The target is the putative exodeoxyribonuclease 8 PDDEXK-like domain-containing protein from Siphonobacter.

Target sequence: METKMNEESYRQLRRISNSDLSRFRDYLFGKKSYIPPRTATFGRALHATLLEPNVPQIEVHTADQERLALLEKNLRSHKAFNWYRQYSKKEHAQLFTDSATDLLCKARLDMVYQNRVVLDLKTTSARSYQDFISQCHNLEYDRQAAFYLDSLGGTGKQFIFVGVQKKEPYDIFWFETTPEFLAEGRKKYQFLLETWKEVNFDFNQGEPWRLVA

Starting minibinder sequence: MSKKQQQLQQRVNIARLKFQSRYKKLVSNKELREEILEDMVKTAKEFVKLFKEYRKLYGLDDNLKKAKKSFKDVIKSSDPEVYEKLKVYIKKVD

Every structure and binding outcome described here is a computational prediction, not a measurement.

## Trial 1: position 13

Histidine in place of Asn13 in the binder is expected to lower affinity for the target. Asn13, on the binder's first helix, rests against target Leu28 and hydrogen-bonds to its backbone. With histidine, no reliable bound arrangement emerges, perhaps because this interface cannot accommodate the larger ring. The starting design remains the reference.

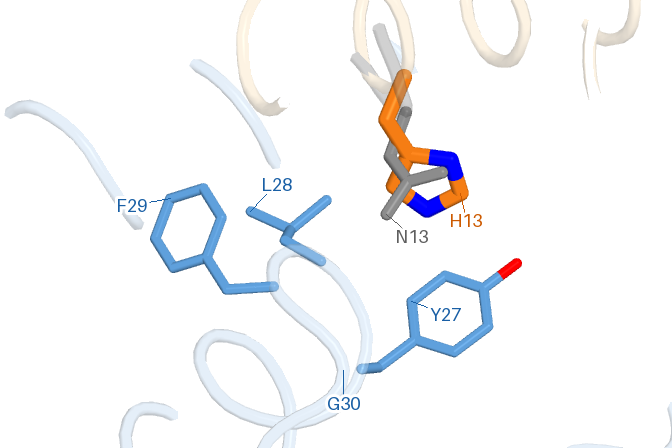
Histidine (orange) in place of binder Asn13 (gray), with target Tyr27, Leu28, Phe29 and Gly30 in blue. Here and below, any dashes link polar atoms that lie close in one sampled model; the text follows the consensus of the predictions, so the two can differ.

## Trial 2: positions 13 and 18

The predicted effect of isoleucine in place of Asn13 and asparagine in place of Lys18 is detrimental. The binder cannot be placed with confidence. Isoleucine's side chain cannot hydrogen-bond to target Leu28, and asparagine removes a positive charge beside target Glu198, so either mutation could be responsible.

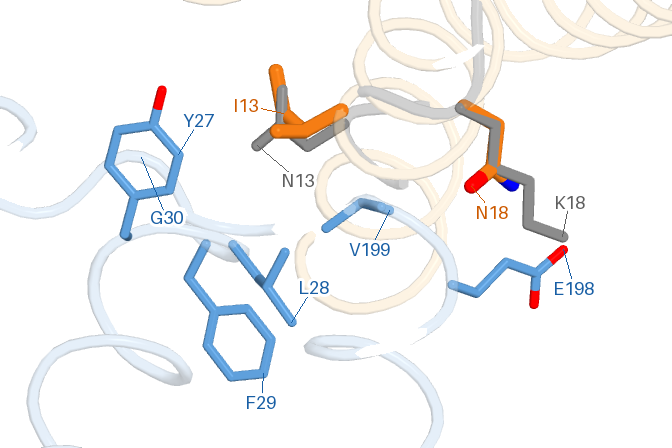
Isoleucine in place of Asn13 and asparagine in place of Lys18, laid onto the earlier design's pose, with target Tyr27 to Gly30, Glu198 and Val199.

## Trial 3: position 6

With glutamate in place of Gln6, the design is predicted to bind about as tightly as the reference. This first-helix position keeps its contact with target Phe29 and gains a salt bridge to target Lys31. The cost of drawing both charges out of water may offset their attraction. The mutation is not kept.

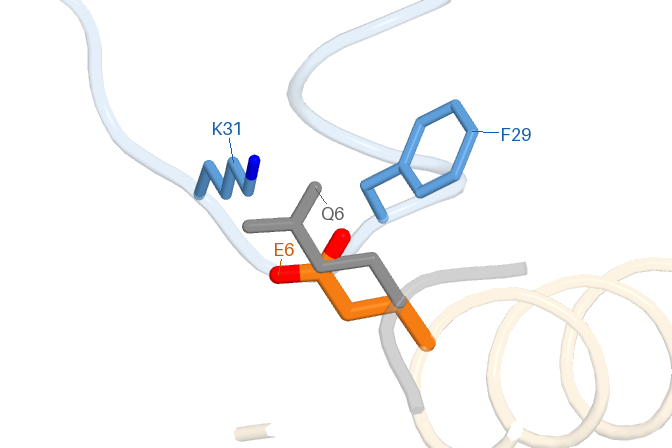
Glutamate in place of Gln6, with target Phe29 and Lys31.

## Trial 4: positions 6 and 10

In silico, glutamate in place of Gln6 with alanine in place of Gln10 should raise affinity greatly. Glu6 lies against target Lys31 and forms the salt bridge. One helical turn along, Gln10 touches target Phe29 and Phe191, whereas Ala10 meets target Leu28 and Phe29.

Only the alanine separates this variant from the previous one, so it makes the difference, at least alongside Glu6. A methyl group plausibly suits this hydrophobic patch better than a long polar amide. Both mutations enter the new reference.

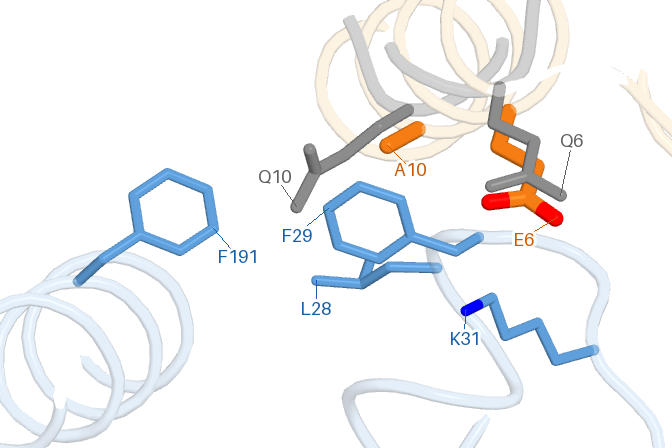
Alanine in place of Gln10 and glutamate in place of Gln6, with target Leu28, Phe29, Lys31 and Phe191.

## Trial 5: positions 13, 62 and 70

Histidine in place of Asn13, glutamate in place of Asp62 and asparagine in place of Ser70 are together expected to lower affinity. His13 leans on target Tyr27 and hydrogen-bonds to the backbone of both Tyr27 and Leu28. However, binder Ala10 loses target Leu28, and binder Arg16 loses a hydrogen bond to target Tyr27. Positions 62 and 70, on the third helix, make no lasting target contact before or after. The reference stands.

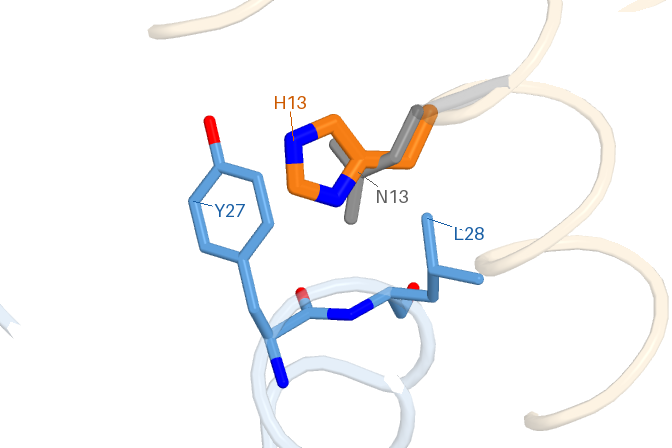
Histidine in place of Asn13, with target Tyr27 and Leu28.

## Trial 6: position 13

The computed effect of histidine in place of Asn13, alone on the current reference, is detrimental. His13 keeps the backbone hydrogen bond to target Leu28 and adds contact with target Tyr27, but the same contacts of binder Ala10 and Arg16 disappear. Histidine is therefore enough to cause those losses, and in this setting they seem to outweigh what the ring gains. Asn13 stays.

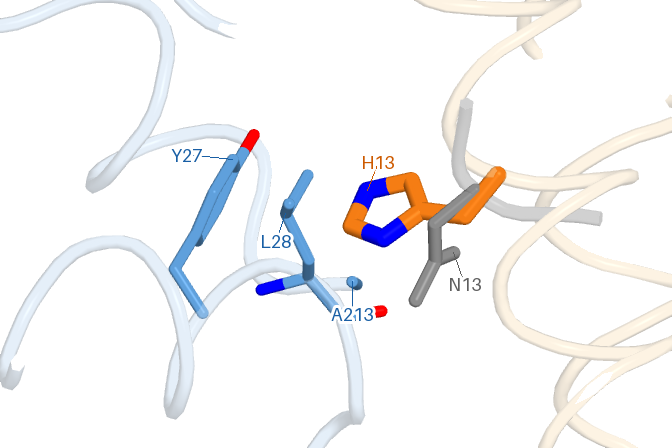
Histidine in place of Asn13, with target Tyr27, Leu28 and Ala213.

## Trial 7: position 14

With valine in place of Ile14, the design becomes a weaker binder in the prediction. Both side chains reach from the first helix to target Leu28 and Thr195, so the contacts alone do not explain the result. Valine is one carbon smaller and may fill the space less completely. Ile14 is retained.

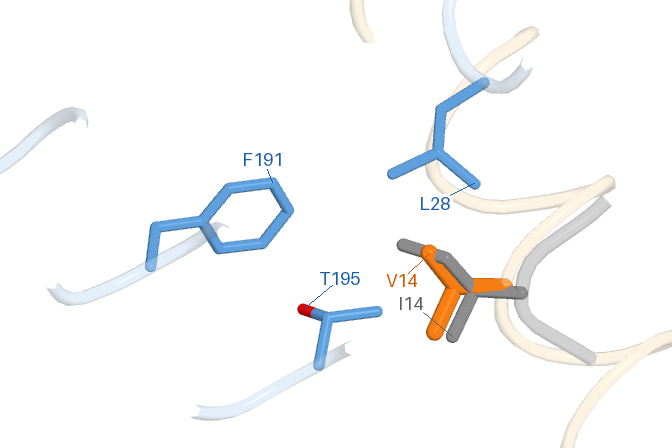
Valine in place of Ile14, with target Leu28, Phe191 and Thr195.

## Trial 8: positions 7 and 10

In silico, asparagine in place of Gln7 with glutamine in place of Ala10 should lower affinity. Position 7 only grazes target Phe29 with either amide. The restored Gln10 touches target Phe29 and Phe191 but gives up target Leu28. This agrees with the earlier preference for alanine over glutamine, although Asn7 may contribute. Neither mutation is kept.

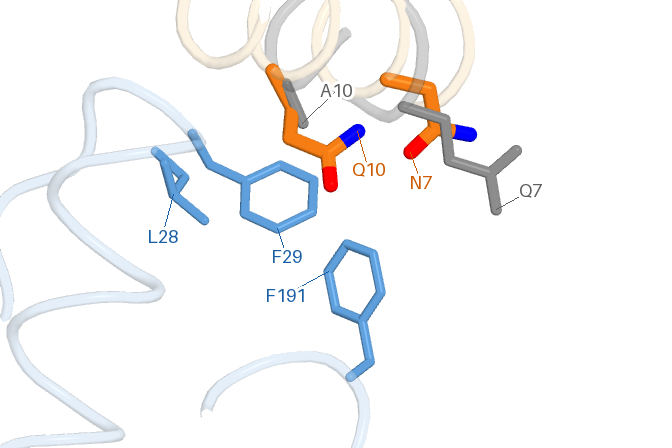
Glutamine in place of Ala10 and asparagine in place of Gln7, with target Leu28, Phe29 and Phe191.

## Trial 9: positions 7, 9 and 63

Tyrosine in place of Gln7, phenylalanine in place of Gln9 and lysine in place of Asn63 are together expected to raise affinity. Where Gln9 only brushes the target, Phe9 settles against its Phe29 and Gly30. Lys63 brings the third helix into contact with target Gly30, while Tyr7 still only skims target Phe29 and binder Ala10 loses target Leu28.

Glycine leaves its backbone accessible, so covering it with an aromatic ring and a lysine's carbon chain may help, though no single mutation can be credited. All three pass into the new reference.

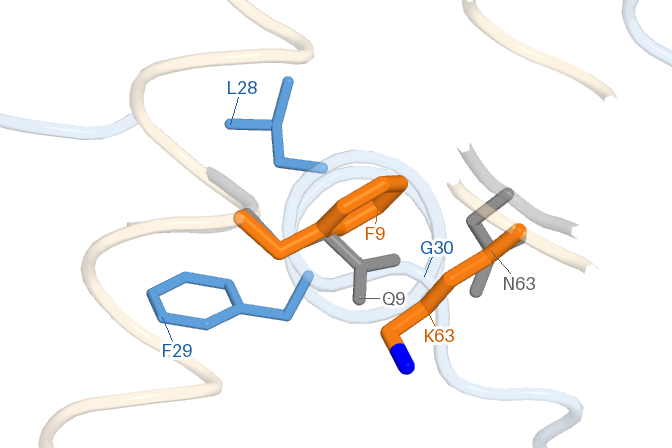
Phenylalanine in place of Gln9 and lysine in place of Asn63, with target Leu28, Phe29 and Gly30.

## Trial 10: position 13

The predicted effect of histidine in place of Asn13 on this reference is favorable. Here Asn13 already hydrogen-bonds to the backbone of target Tyr27 and Leu28. His13 preserves those bonds and adds packing against both residues.

The same mutation is unfavorable in trials 1 and 6, so its value depends on its surroundings. One possibility is that the mutations of trial 9 seat the helix in a way that leaves room for the ring. The contact between binder Ala10 and target Leu28, for example, is no longer there to lose. This variant becomes the reference.

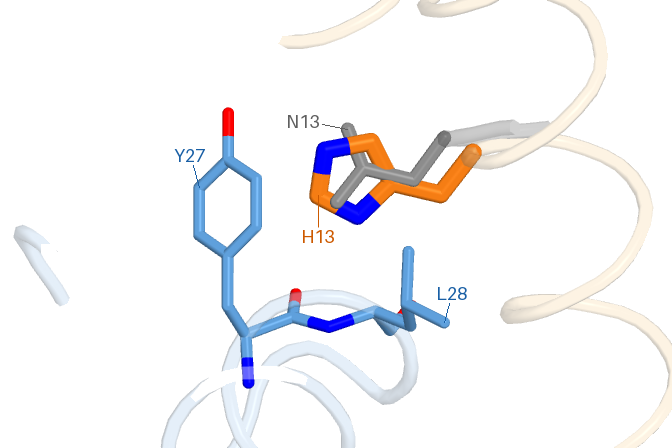
Histidine in place of Asn13, with target Tyr27 and Leu28.

## Trial 11: positions 7, 10 and 30

With asparagine in place of Tyr7, glutamine in place of Ala10 and proline in place of Lys30, the design is predicted to become a far weaker binder. In the reference, Tyr7 and Ala10 both sit against target Phe29, while binder Lys30 lies in a loop with no stable target contact. The variant has no dependable binding mode. Polar amides may spoil the packing, and proline may distort the loop, but these effects cannot be separated. The reference is unchanged.

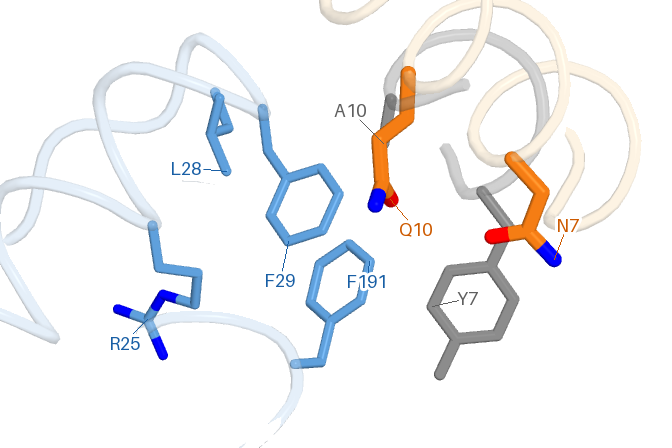
Glutamine in place of Ala10 and asparagine in place of Tyr7, with target Arg25, Leu28, Phe29 and Phe191.

## Trial 12: position 70

In silico, asparagine in place of Ser70 should not appreciably alter affinity. Neither residue makes a persistent contact with the target from this third-helix site, which probably explains why one small polar group serves as well as another. Ser70 stays.

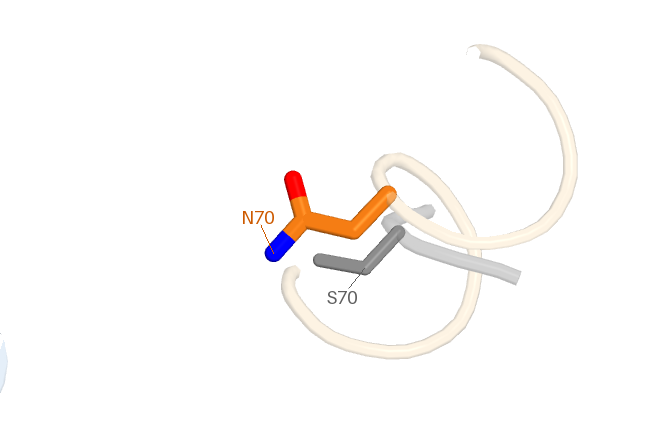
Asparagine in place of Ser70, with no target residue near enough to be drawn.

## Trial 13: positions 9, 13 and 14

Tyrosine in place of Phe9, glutamine in place of His13 and tryptophan in place of Ile14 are expected to lower affinity sharply. The original residues together cover target Tyr27 to Gly30 and Thr195, and without them no convincing complex is modelled. Tryptophan may be too bulky, glutamine lacks the histidine ring, and tyrosine adds a hydroxyl that needs a partner. Any of these could matter, and none is carried forward.

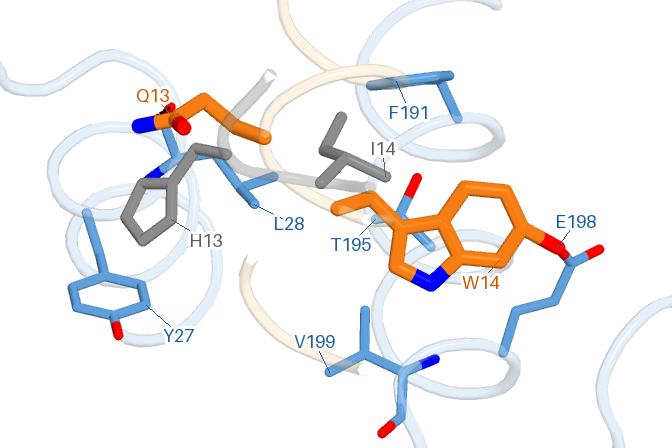
Tryptophan in place of Ile14 and glutamine in place of His13, with target Tyr27, Leu28, Phe191, Thr195, Glu198 and Val199.

## Trial 14: position 41

The computed effect of isoleucine in place of Val41 is about neutral. This second-helix position does not steadily engage the target with either residue. Binder His13 loses its packing against target Leu28, apparently at little cost. The reference keeps Val41.

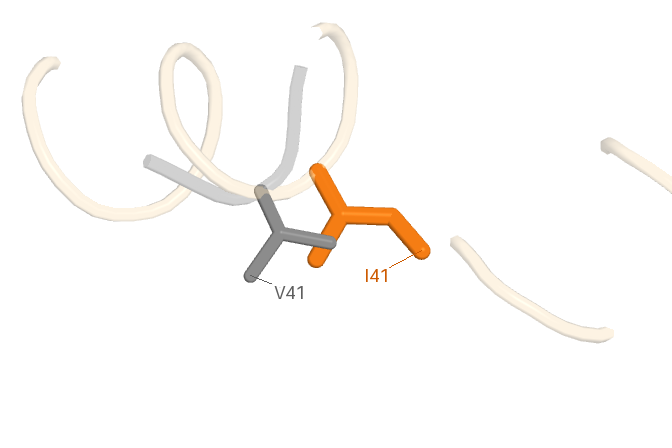
Isoleucine in place of Val41, with no target residue near enough to be drawn.

## Trial 15: position 14

With lysine in place of Ile14, the design is predicted to bind more weakly. Lys14 still touches target Thr195 but trades target Leu28 for a salt bridge with target Glu198. Binder Glu6 gains packing against target Lys31, while binder Ser21 and Lys63 lose theirs against target Val199 and Gly30, respectively. The new charge pair seems not to repay the lost packing, and Ile14 stays.

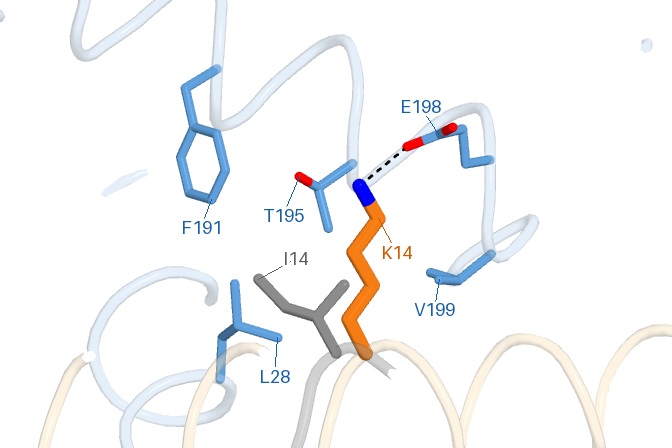
Lysine in place of Ile14, with target Leu28, Phe191, Thr195, Glu198 and Val199.

## Trial 16: positions 10, 17 and 63

In silico, leucine in place of Ala10, lysine in place of Leu17 and arginine in place of Lys63 should leave affinity about the same. The binder shifts on the target. Leu10 contacts target Leu28, Phe29 and Phe191, and Lys17 leaves target Tyr27 and Val199 to lie against Trp209 and hydrogen-bond to the backbone of Pro208. Arg63 gives up target Gly30 and only grazes target Phe29 and Leu211.

Binder Lys3 gains a salt bridge to target Glu140 but approaches the like charge of target Arg25. Binder Phe9 loses its packing, and binder His13 its hydrogen bond to target Tyr27. Gains and losses appear to cancel, and the reference stands.

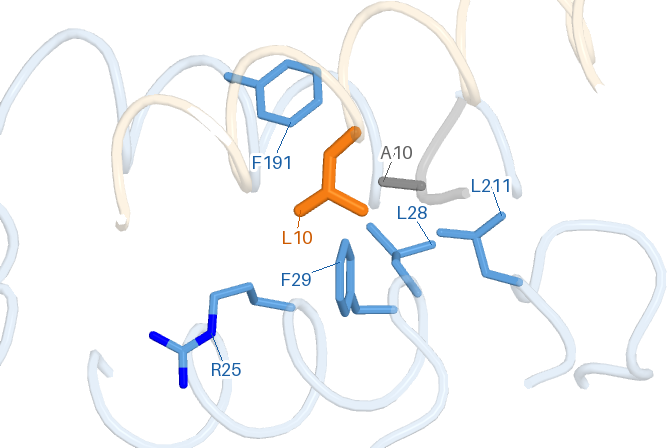
Leucine in place of Ala10, with target Arg25, Leu28, Phe29, Phe191 and Leu211.

## What the predictions favor

The best design is that of trial 10, which carries Glu6, Tyr7, Phe9, Ala10, His13 and Lys63. Its interface is modelled with confidence, and it is predicted to bind far better than the starting design.

Final sequence: MSKKQEYLFARVHIARLKFQSRYKKLVSNKELREEILEDMVKTAKEFVKLFKEYRKLYGLDDKLKKAKKSFKDVIKSSDPEVYEKLKVYIKKVD

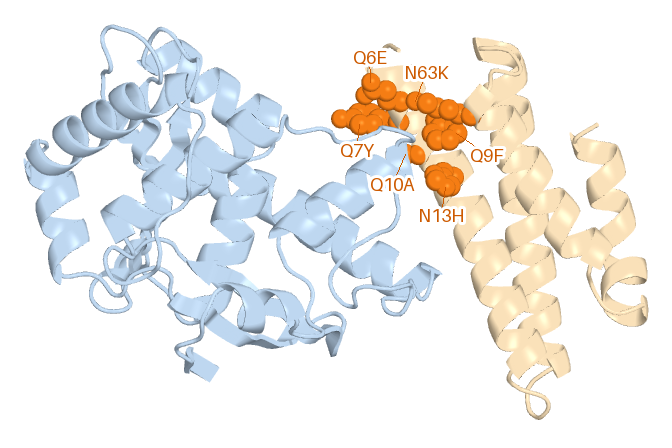
The whole final complex, with the target in pale blue, the binder in pale orange and the side chains that differ from the start as orange spheres.

The predictions favor a first helix that spans two stretches of the target, Tyr27 to Lys31 and Thr195 to Val199. Around target Phe29 and Gly30, they favor alanine at binder position 10 and, as a group, aromatic residues at 7 and 9 with lysine at 63. Leucine at 10 is tolerated in one shifted, multiply mutated design. Binder Glu6 pairs with target Lys31 but brings no clear gain alone. Position 13 suits a side chain that hydrogen-bonds to the target backbone at Tyr27 and Leu28, with histidine preferred to asparagine only once Tyr7, Phe9 and Lys63 are present.

At binder position 14, the predictions favor isoleucine, bridging target Leu28 and Thr195. Further along, hydrophobic Leu17 and small polar Ser21 meet target Val199, while basic Lys18 and Arg22 meet target Glu198, though none of these four is tested alone. The predictions argue against glutamine at 10, against a smaller or charged residue such as valine or lysine at 14, and against replacing positions 9, 13 and 14 together as in trial 13.